# Side-chain replacements in a minibinder for Glutaredoxin 3

Target, Glutaredoxin 3: MANVEIYTKETCPYCHRAKALLSSKGVSFQELPIDGNAAKREEMIKRSGRTTVPQIFIDAQHIGGCDDLYALDARGGLDPLLK

Starting binder: SIRELLRKARDFIRDALRVYFEVMADPSLSRRDKREVREAMRFLTNFKERVMRRVRRYPGLSREEEEKVDDLMESLEEMEHVVRHR

Co-folded model of the target and the binder:
Amino acid sequence: MANVEIYTKETCPYCHRAKALLSSKGVSFQELPIDGNAAKREEMIKRSGRTTVPQIFIDAQHIGGCDDLYALDARGGLDPLLK
Amino acid sequence: SIRELLRKARDFIRDALRVYFEVMADPSLSRRDKREVREAMRFLTNFKERVMRRVRRYPGLSREEEEKVDDLMESLEEMEHVVRHR
Repeated sequence: MANVEIYTKETCPYCHRAKALLSSKGVSFQELPIDGNAAKREEMIKRSGRTTVPQIFIDAQHIGGCDDLYALDARGGLDPLLK
Repeated sequence: SIRELLRKARDFIRDALRVYFEVMADPSLSRRDKREVREAMRFLTNFKERVMRRVRRYPGLSREEEEKVDDLMESLEEMEHVVRHR
């Protein structure tokens, strides 16, 4: 089973959209909220090089944000990573 | 209090988003049903944005409270964009 991590904010619509795609694939994921958590926000920036949510990691590989996840799925690359 | 209002607004947005995407991902619902839910969500988002804009002008807000209102308003704008057909 792939280890899926997603950095989020509670009211971020793109975070919810990304989670919906992952849930539609039947996978569990570890949510990493950065709301009010400067240390967790800094962790996300350091790992991803990005300052925005969501940021998705699969088996520690940085996938990107919501648009990156959907683009990967559209080209058939997401399912092999989730296995 | 304004603090409690902001907390309730945050919880509402979070819960509405969860339900919205659960509905959109449900294959048993027709395209017409999903469109109806999408339109309802847009109405609620616009209504909440108007409420939050009035709250933003409240004279007793701390700087921290102003930032929270701005964040919620930005989330509502993004929410409207996301629920628009895409």

All structures and binding outcomes described here were predicted by computation, and none was measured in an assay.

## Leu17Ala, Phe21Leu and Val82Ile

Binding computed for Leu17Ala, Phe21Leu and Val82Ile together was far weaker than for the starting design. In the binder's first helix, Leu17 had rested against target Thr11, Pro13 and His16, and Phe21 against target His16, Arg17 and Ala20. Val82, in its third helix, had met target Tyr14. The variant could not be placed reliably, perhaps because two nonpolar anchors had shrunk at once.

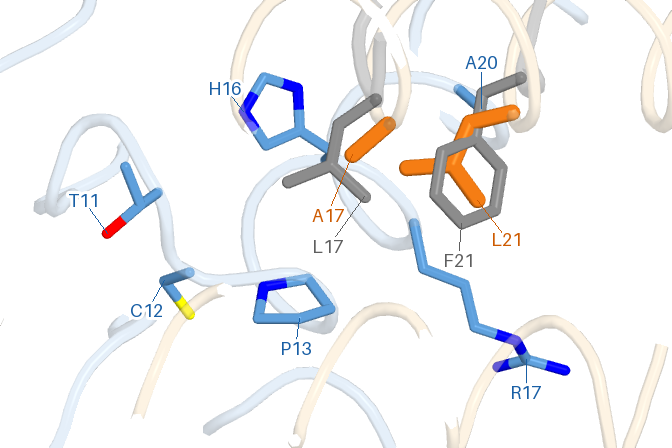
Binder Phe21Leu and Leu17Ala laid onto the earlier pose, with old side chains gray, new ones orange, and target residues including Thr11, Pro13 and His16 blue. Throughout, dashed lines are the polar contacts of just the one model drawn; the text goes by what most predictions agree on, which may be fewer bonds.

## Arg14Tyr, Phe21Ser and Ser75Asn

The variant with Arg14Tyr, Phe21Ser and Ser75Asn showed a large loss in predicted affinity. Binder Arg14 had formed a salt bridge with target Glu10, and binder Ser75 had hydrogen-bonded to target Thr11, including its backbone. The replacements removed that positive charge, lengthened the hydrogen-bonding side chain and took away the ring at binder position 21. No dependable pose emerged to separate their effects.

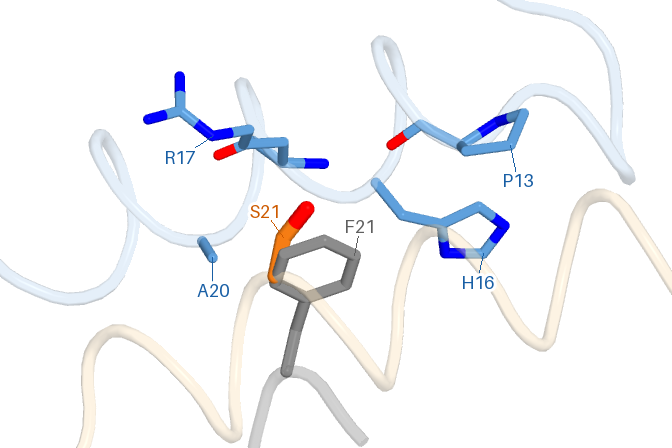
Binder Phe21Ser laid onto the earlier pose, near target Pro13, His16, Arg17 and Ala20.

## Leu17Gln, Phe21Leu and His81Ala

Given Leu17Gln, Phe21Leu and His81Ala, the variant was expected to fall far short of the running best in binding, and its placement was uncertain. Binder His81 had only grazed target Tyr14, so the more plausible causes lay in the first helix, where one nonpolar contact residue turned polar and another lost its ring.

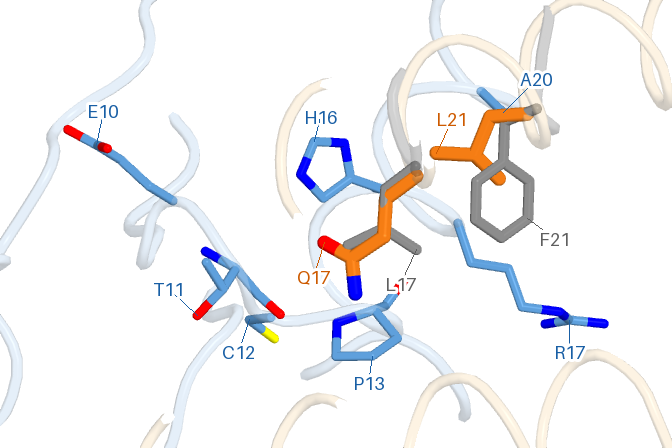
Binder Leu17Gln and Phe21Leu laid onto the earlier pose, near target Thr11, Pro13, His16 and Arg17.

## Val82Ile

The Val82Ile variant's modelled grip on the target was much tighter than before, and it became the running best. Isoleucine kept valine's contact with target Tyr14, and binder Met79 now settled against target Pro13. The extra carbon probably improved the fit of the third helix while preserving a branched, nonpolar shape. This also suggested that the first variant's loss had come from its other replacements.

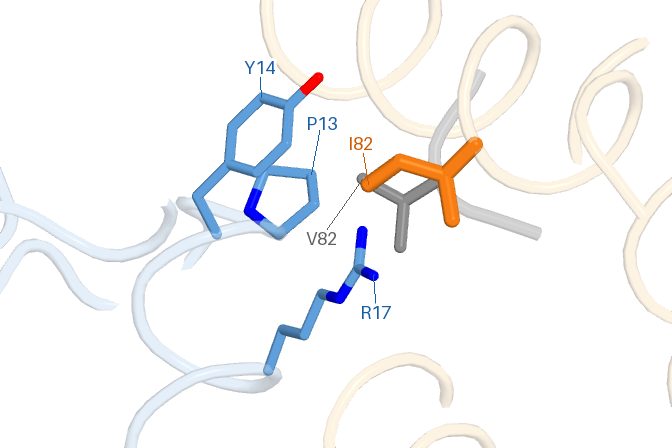
Binder Val82Ile with target Pro13, Tyr14 and Arg17.

## Phe21Ile

Against the running best, Phe21Ile was predicted to bind far more weakly. Binder Phe21 had by now lain across target Pro13, His16 and Arg17, and with isoleucine there the complex had no trustworthy arrangement. Nonpolar character alone was apparently insufficient: a flat ring can cover a stretch of helix surface that a shorter, branched side chain cannot.

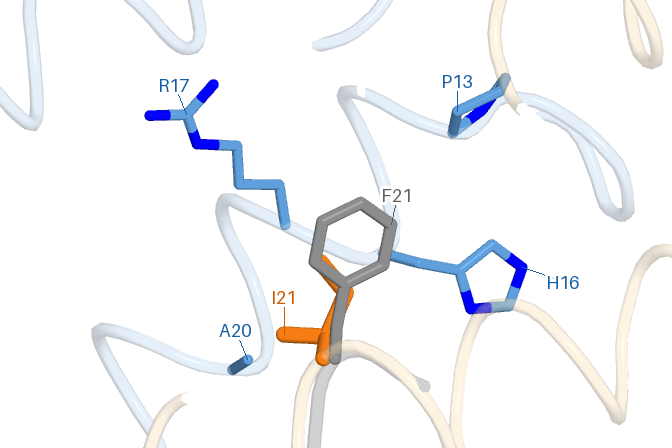
Binder Phe21Ile laid onto the earlier pose, near target Pro13, His16, Arg17 and Ala20.

## Leu17Phe, Thr45Ser and Glu66Arg

With the running best as the baseline, Leu17Phe, Thr45Ser and Glu66Arg raised predicted affinity, and all were carried forward. Binder Phe17 touched target Thr11, Pro13 and His16, as leucine had, and binder Arg10 gained contact with target Thr11. Binder positions 45 and 66 had no lasting target contact before or after. Fuller coverage by the ring was a reasonable explanation, although this variant did not isolate it.

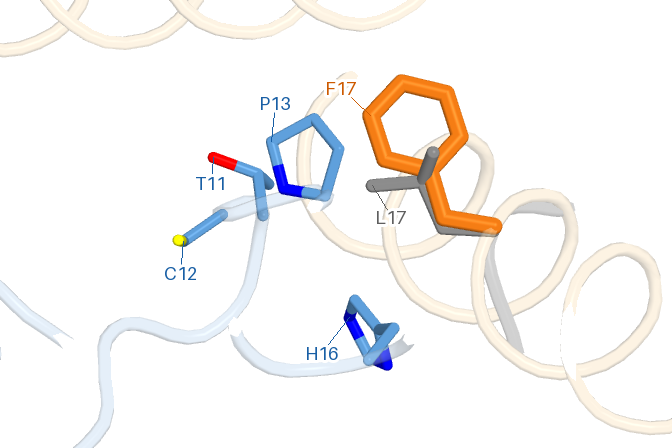
Binder Leu17Phe with target Thr11, Cys12, Pro13 and His16.

## Phe17Val

The computation for Phe17Val gave much weaker binding. Valine still met target Pro13 and His16 but no longer reached Thr11. Binder Arg10 also left that threonine, and binder Arg14 lost its salt bridge to target Glu10. New contacts from binder Asp71 to target Lys9 and binder Ile82 to target Pro13 did not compensate. The short side chain seemed to unsettle the first helix against the target loop.

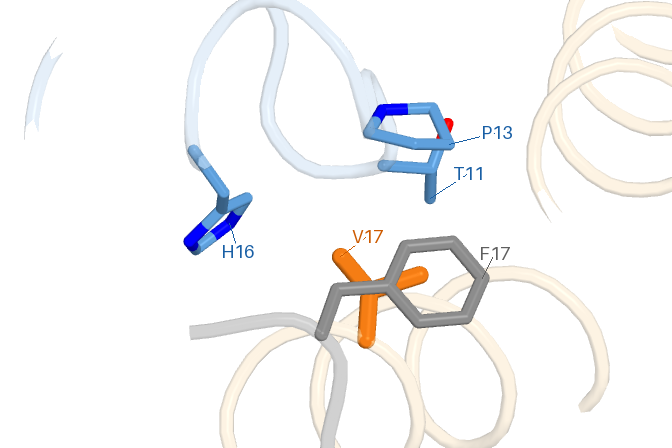
Binder Phe17Val with target Thr11, Pro13 and His16.

## Arg18Asn, Phe21Trp and Asp71Trp

Assessed against the target, the variant with Arg18Asn, Phe21Trp and Asp71Trp suffered a large loss in computed affinity. Binder Arg18 had only brushed target His16, and binder Asp71 had been at the fringe of target Lys9 and Thr11. The bulky tryptophans may have crowded the interface, but without a credible pose that remained conjecture.

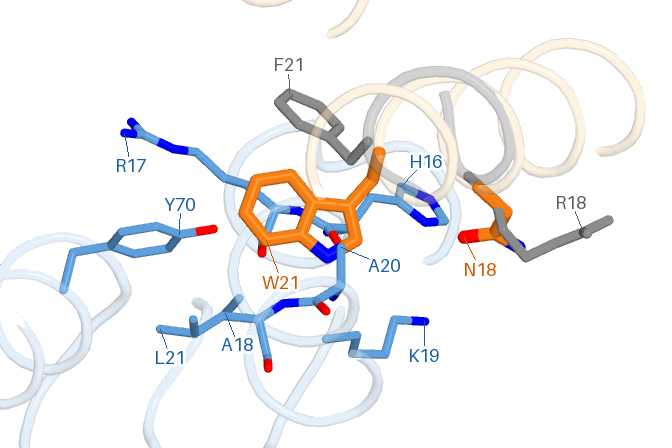
Binder Phe21Trp and Arg18Asn laid onto the earlier pose, near target His16, Arg17, Ala20 and Tyr70.

## Arg10Gln, Phe17Tyr and Ser75Ala

With Arg10Gln, Phe17Tyr and Ser75Ala, binding was expected to fall short of the running best. Binder Gln10 and Ala75 both still touched target Thr11, but the former lost arginine's salt bridge to target Glu10 and the latter lost serine's hydrogen bonds. Binder Tyr17 kept target Pro13 and His16 while letting go of Thr11. Any of these losses could have outweighed the contact that binder Ile82 gained with target Pro13.

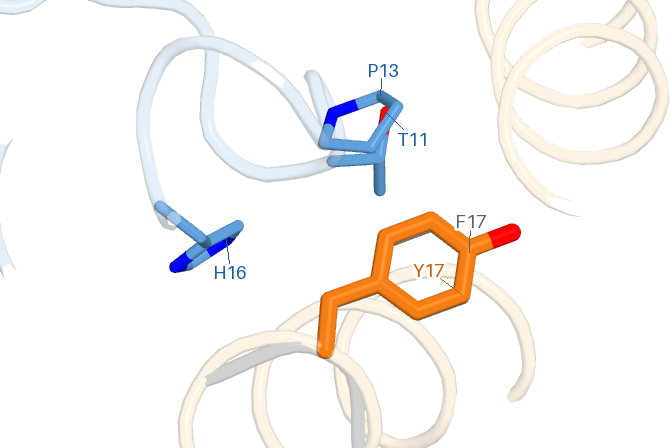
Binder Phe17Tyr with target Thr11, Pro13 and His16.

## Phe17Gln

The Phe17Gln variant's predicted hold on the target was far looser than before. Glutamine still reached target Thr11, Pro13 and His16 and even added a hydrogen bond to His16, while binder Ser75 lost one to target Thr11. An amide is costly to strip of water and offers little nonpolar surface, which probably made it a poor substitute for the ring despite having the same neighbours.

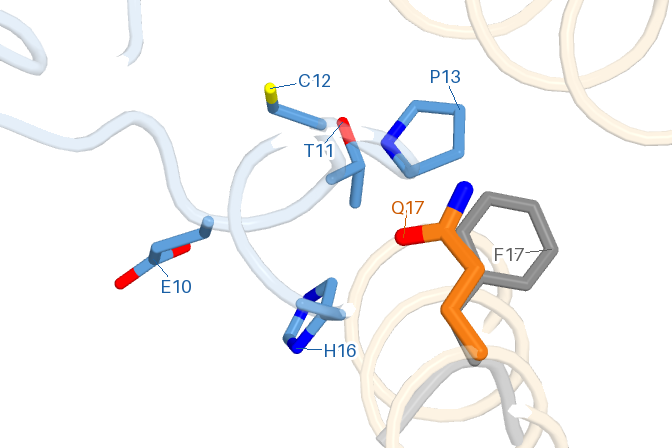
Binder Phe17Gln with target Thr11, Pro13 and His16.

## Phe17Leu, Glu78Leu and Ile82Met

Relative to the running best, Phe17Leu with Glu78Leu and Ile82Met was modelled as the weaker binder. Binder Leu17 retained the ring's partners, Leu78 stayed against target Pro13, and Met82 spread from target Tyr14 to Pro13 and Arg17. However, binder Arg10 parted from target Thr11, and binder Met79 from target Pro13. The result was consistent with a preference for phenylalanine at binder position 17, though the other replacements may have contributed.

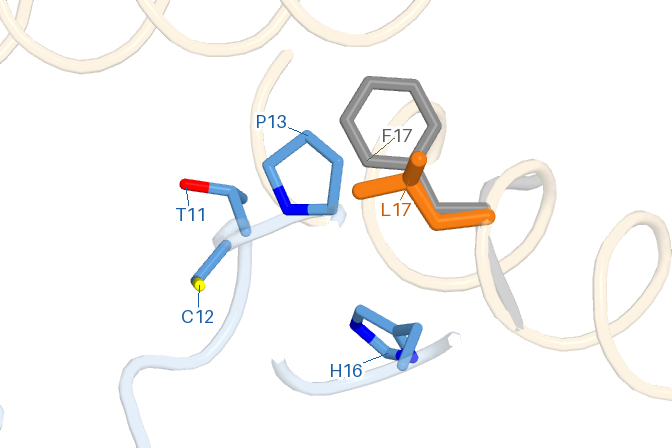
Binder Phe17Leu with target Thr11, Cys12, Pro13 and His16.

## Val37Ala, Val51Leu and Glu78Gln

Taking the running best as the baseline, Val37Ala, Val51Leu and Glu78Gln increased computed affinity, and this variant took its place. Binder Glu78 had touched target Pro13, whereas Gln78 also reached Tyr14, and binder Ile82 added contact with target Pro13. A neutral amide may sit more comfortably than a carboxylate beside these rings. Binder positions 37 and 51, in the second helix, made no persistent target contact, but indirect effects could not be excluded.

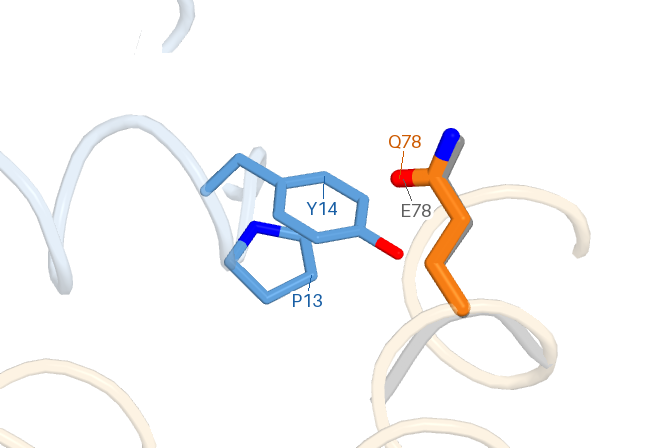
Binder Glu78Gln with target Pro13 and Tyr14.

## Arg14Tyr, Phe17Gln and Ala25Asp

Much weaker binding was computed for Arg14Tyr, Phe17Gln and Ala25Asp. Binder Tyr14 lay against target Glu10 and His16 but could not form arginine's salt bridge. Binder Gln17 hydrogen-bonded to target His16 and the Thr11 backbone, and binder Asp25 traded alanine's contact with target Ala20 for a hydrogen bond to target Tyr70. Binder Ser75 again lost a hydrogen bond to target Thr11. As with Phe17Gln alone, new polar links apparently could not make up for the ring.

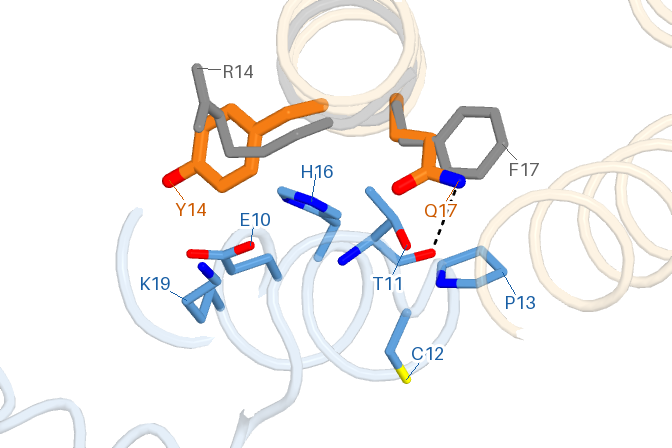
Binder Phe17Gln and Arg14Tyr with target Glu10, Thr11, Pro13 and His16.

## Arg14His, Met79Phe and Ile82Ser

The variant carrying Arg14His, Met79Phe and Ile82Ser registered a steep drop in predicted affinity, and its position on the target was unresolved. Histidine, shorter and mostly neutral, was unlikely to preserve the salt bridge to target Glu10. Phenylalanine put a rigid ring where flexible methionine had met target Pro13, and serine removed nonpolar cover from target Pro13 and Tyr14. Each was a plausible cause.

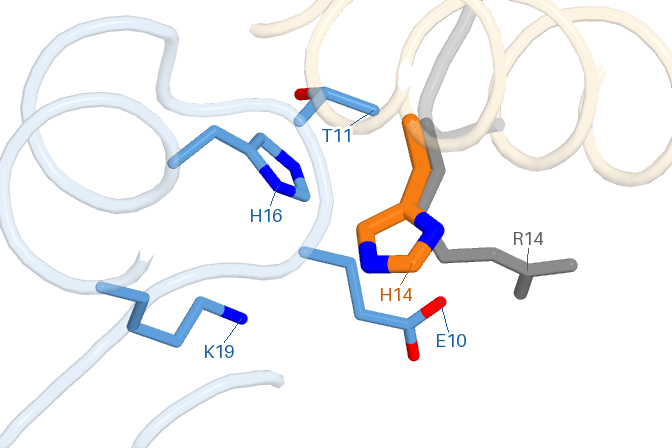
Binder Arg14His laid onto the earlier pose, near target Glu10, Thr11, His16 and Lys19.

## Phe21Leu

Given Phe21Leu alone, the variant was expected to bind far less well than the running best. No reliable complex was found once the ring over target Pro13, His16 and Arg17 was gone. Leucine and isoleucine had now each had this effect singly, pointing to a need for phenylalanine's shape. This replacement might also have sufficed to cause the losses in the earlier variants containing it.

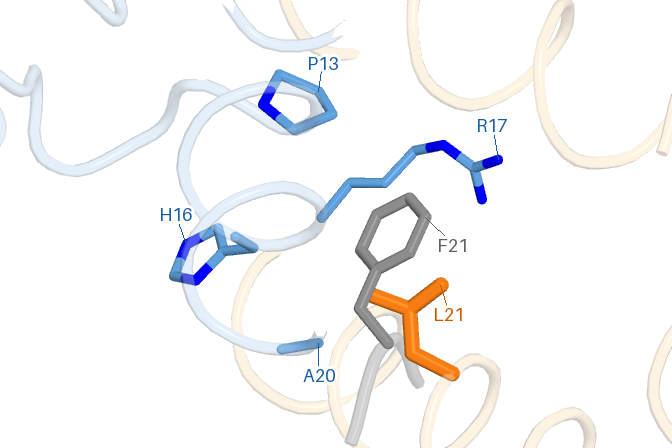
Binder Phe21Leu with target Pro13, His16, Arg17 and Ala20.

## Ile13Gly, Arg14His and Phe17Tyr

With Ile13Gly, Arg14His and Phe17Tyr, the modelled grip was much looser than before. Binder positions 10, 13 and 17 all lost contact with target Thr11, and binder Ser75 lost a hydrogen bond to it. Binder His14 left target Glu10 for His16, and binder Asp71 lost a salt bridge to target Lys9. Although binder Arg10 leaned more on target Glu10, the hold on the loop appeared largely undone. Glycine may also have destabilized the first helix.

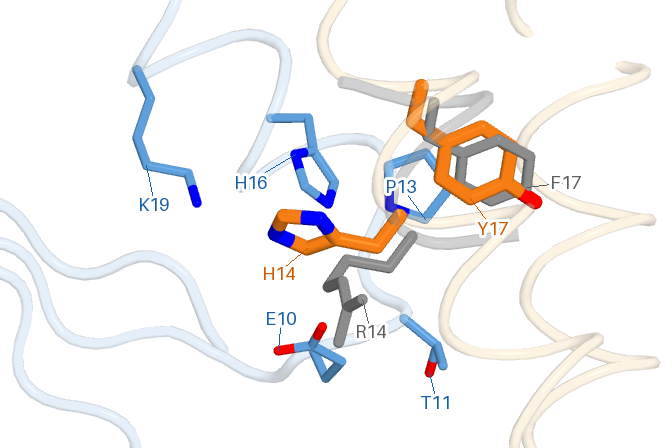
Binder Phe17Tyr and Arg14His with target Glu10, Thr11, Pro13 and His16.

## Phe21Arg, Ala25Ser and Ser75Asp

Compared with the running best, Phe21Arg, Ala25Ser and Ser75Asp gave far weaker predicted binding, with no convincing pose. Arginine would bring positive charge near target Arg17, serine a hydroxyl against target Ala20, and aspartate a negative charge into the hydrogen-bonding site at target Thr11. Losing binder Phe21 could by itself have accounted for the result, so little was learned about the other two.

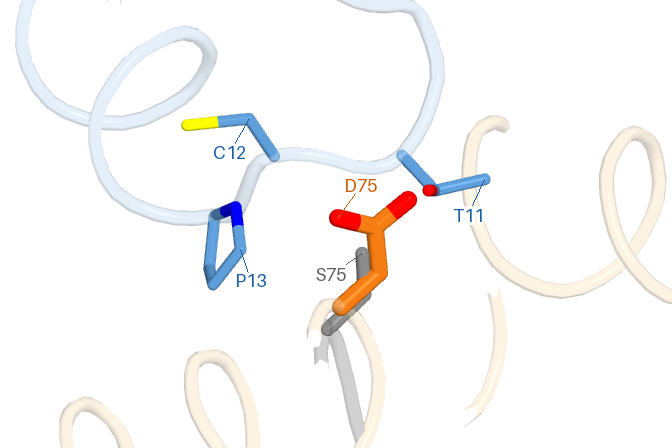
Binder Ser75Asp laid onto the earlier pose, near target Thr11, Cys12 and Pro13.

## Phe17Thr, Phe21Trp and Gln78Lys

From the baseline of the running best, Phe17Thr, Phe21Trp and Gln78Lys sharply lowered expected affinity. Binder Thr17 kept only target His16. Binder Trp21 lay against target His16 and Arg17 and hydrogen-bonded to the Pro13 backbone, showing that tryptophan could be accommodated. Binder Lys78 retained target Pro13 and Tyr14, and binder Arg18 gained contact with target His16. The shortened reach at binder position 17 recalled Phe17Val, though it was not isolated here.

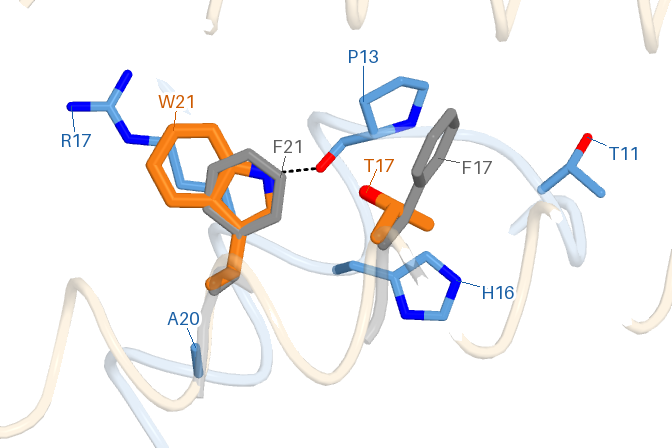
Binder Phe21Trp and Phe17Thr with target Thr11, Pro13, His16 and Arg17.

## The final design and what the target wants

The best design overall carried Leu17Phe, Val37Ala, Thr45Ser, Val51Leu, Glu66Arg, Glu78Gln and Val82Ile. Its interface was modelled with confidence, and its predicted binding far exceeded that of the start.

Final binder: SIRELLRKARDFIRDAFRVYFEVMADPSLSRRDKREAREAMRFLSNFKERLMRRVRRYPGLSREEREKVDDLMESLEQMEHIVRHR

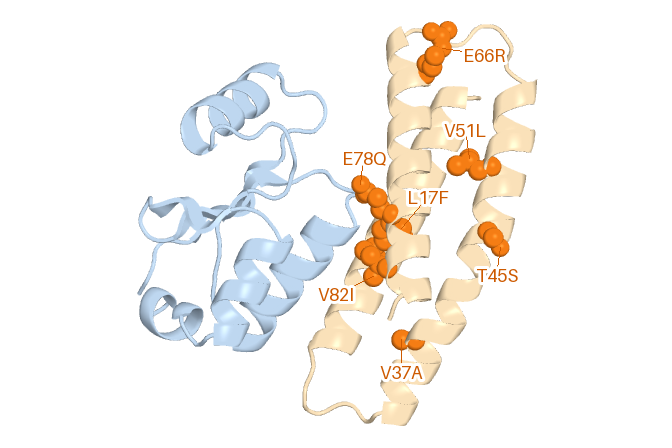
The whole final complex, with the target pale blue, the binder pale orange and side chains that differ from the start as orange spheres.

The predictions favored phenylalanine at binder positions 17 and 21, together covering target Thr11, Pro13, His16 and Arg17. On the third helix they favored Ile82 against target Pro13 and Tyr14, the only gain traced to a single replacement. Binder Met79 and neutral Gln78 accompanied it, although the advantages of Gln78 and of Phe17 over leucine were seen only in combinations.

At the target loop, the favored designs kept binder Arg10 and Arg14 paired with target Glu10, binder Asp71 near target Lys9, and binder Ile13 and hydrogen-bonding Ser75 against target Thr11. These positions were changed only alongside others, so their individual importance was less certain.

The predictions argued most clearly against aliphatic side chains at binder position 21 and short or polar ones at position 17. They also disfavored variants that loosened the hold on target Glu10 and Thr11, or that traded aromatic cover for added hydrogen bonds.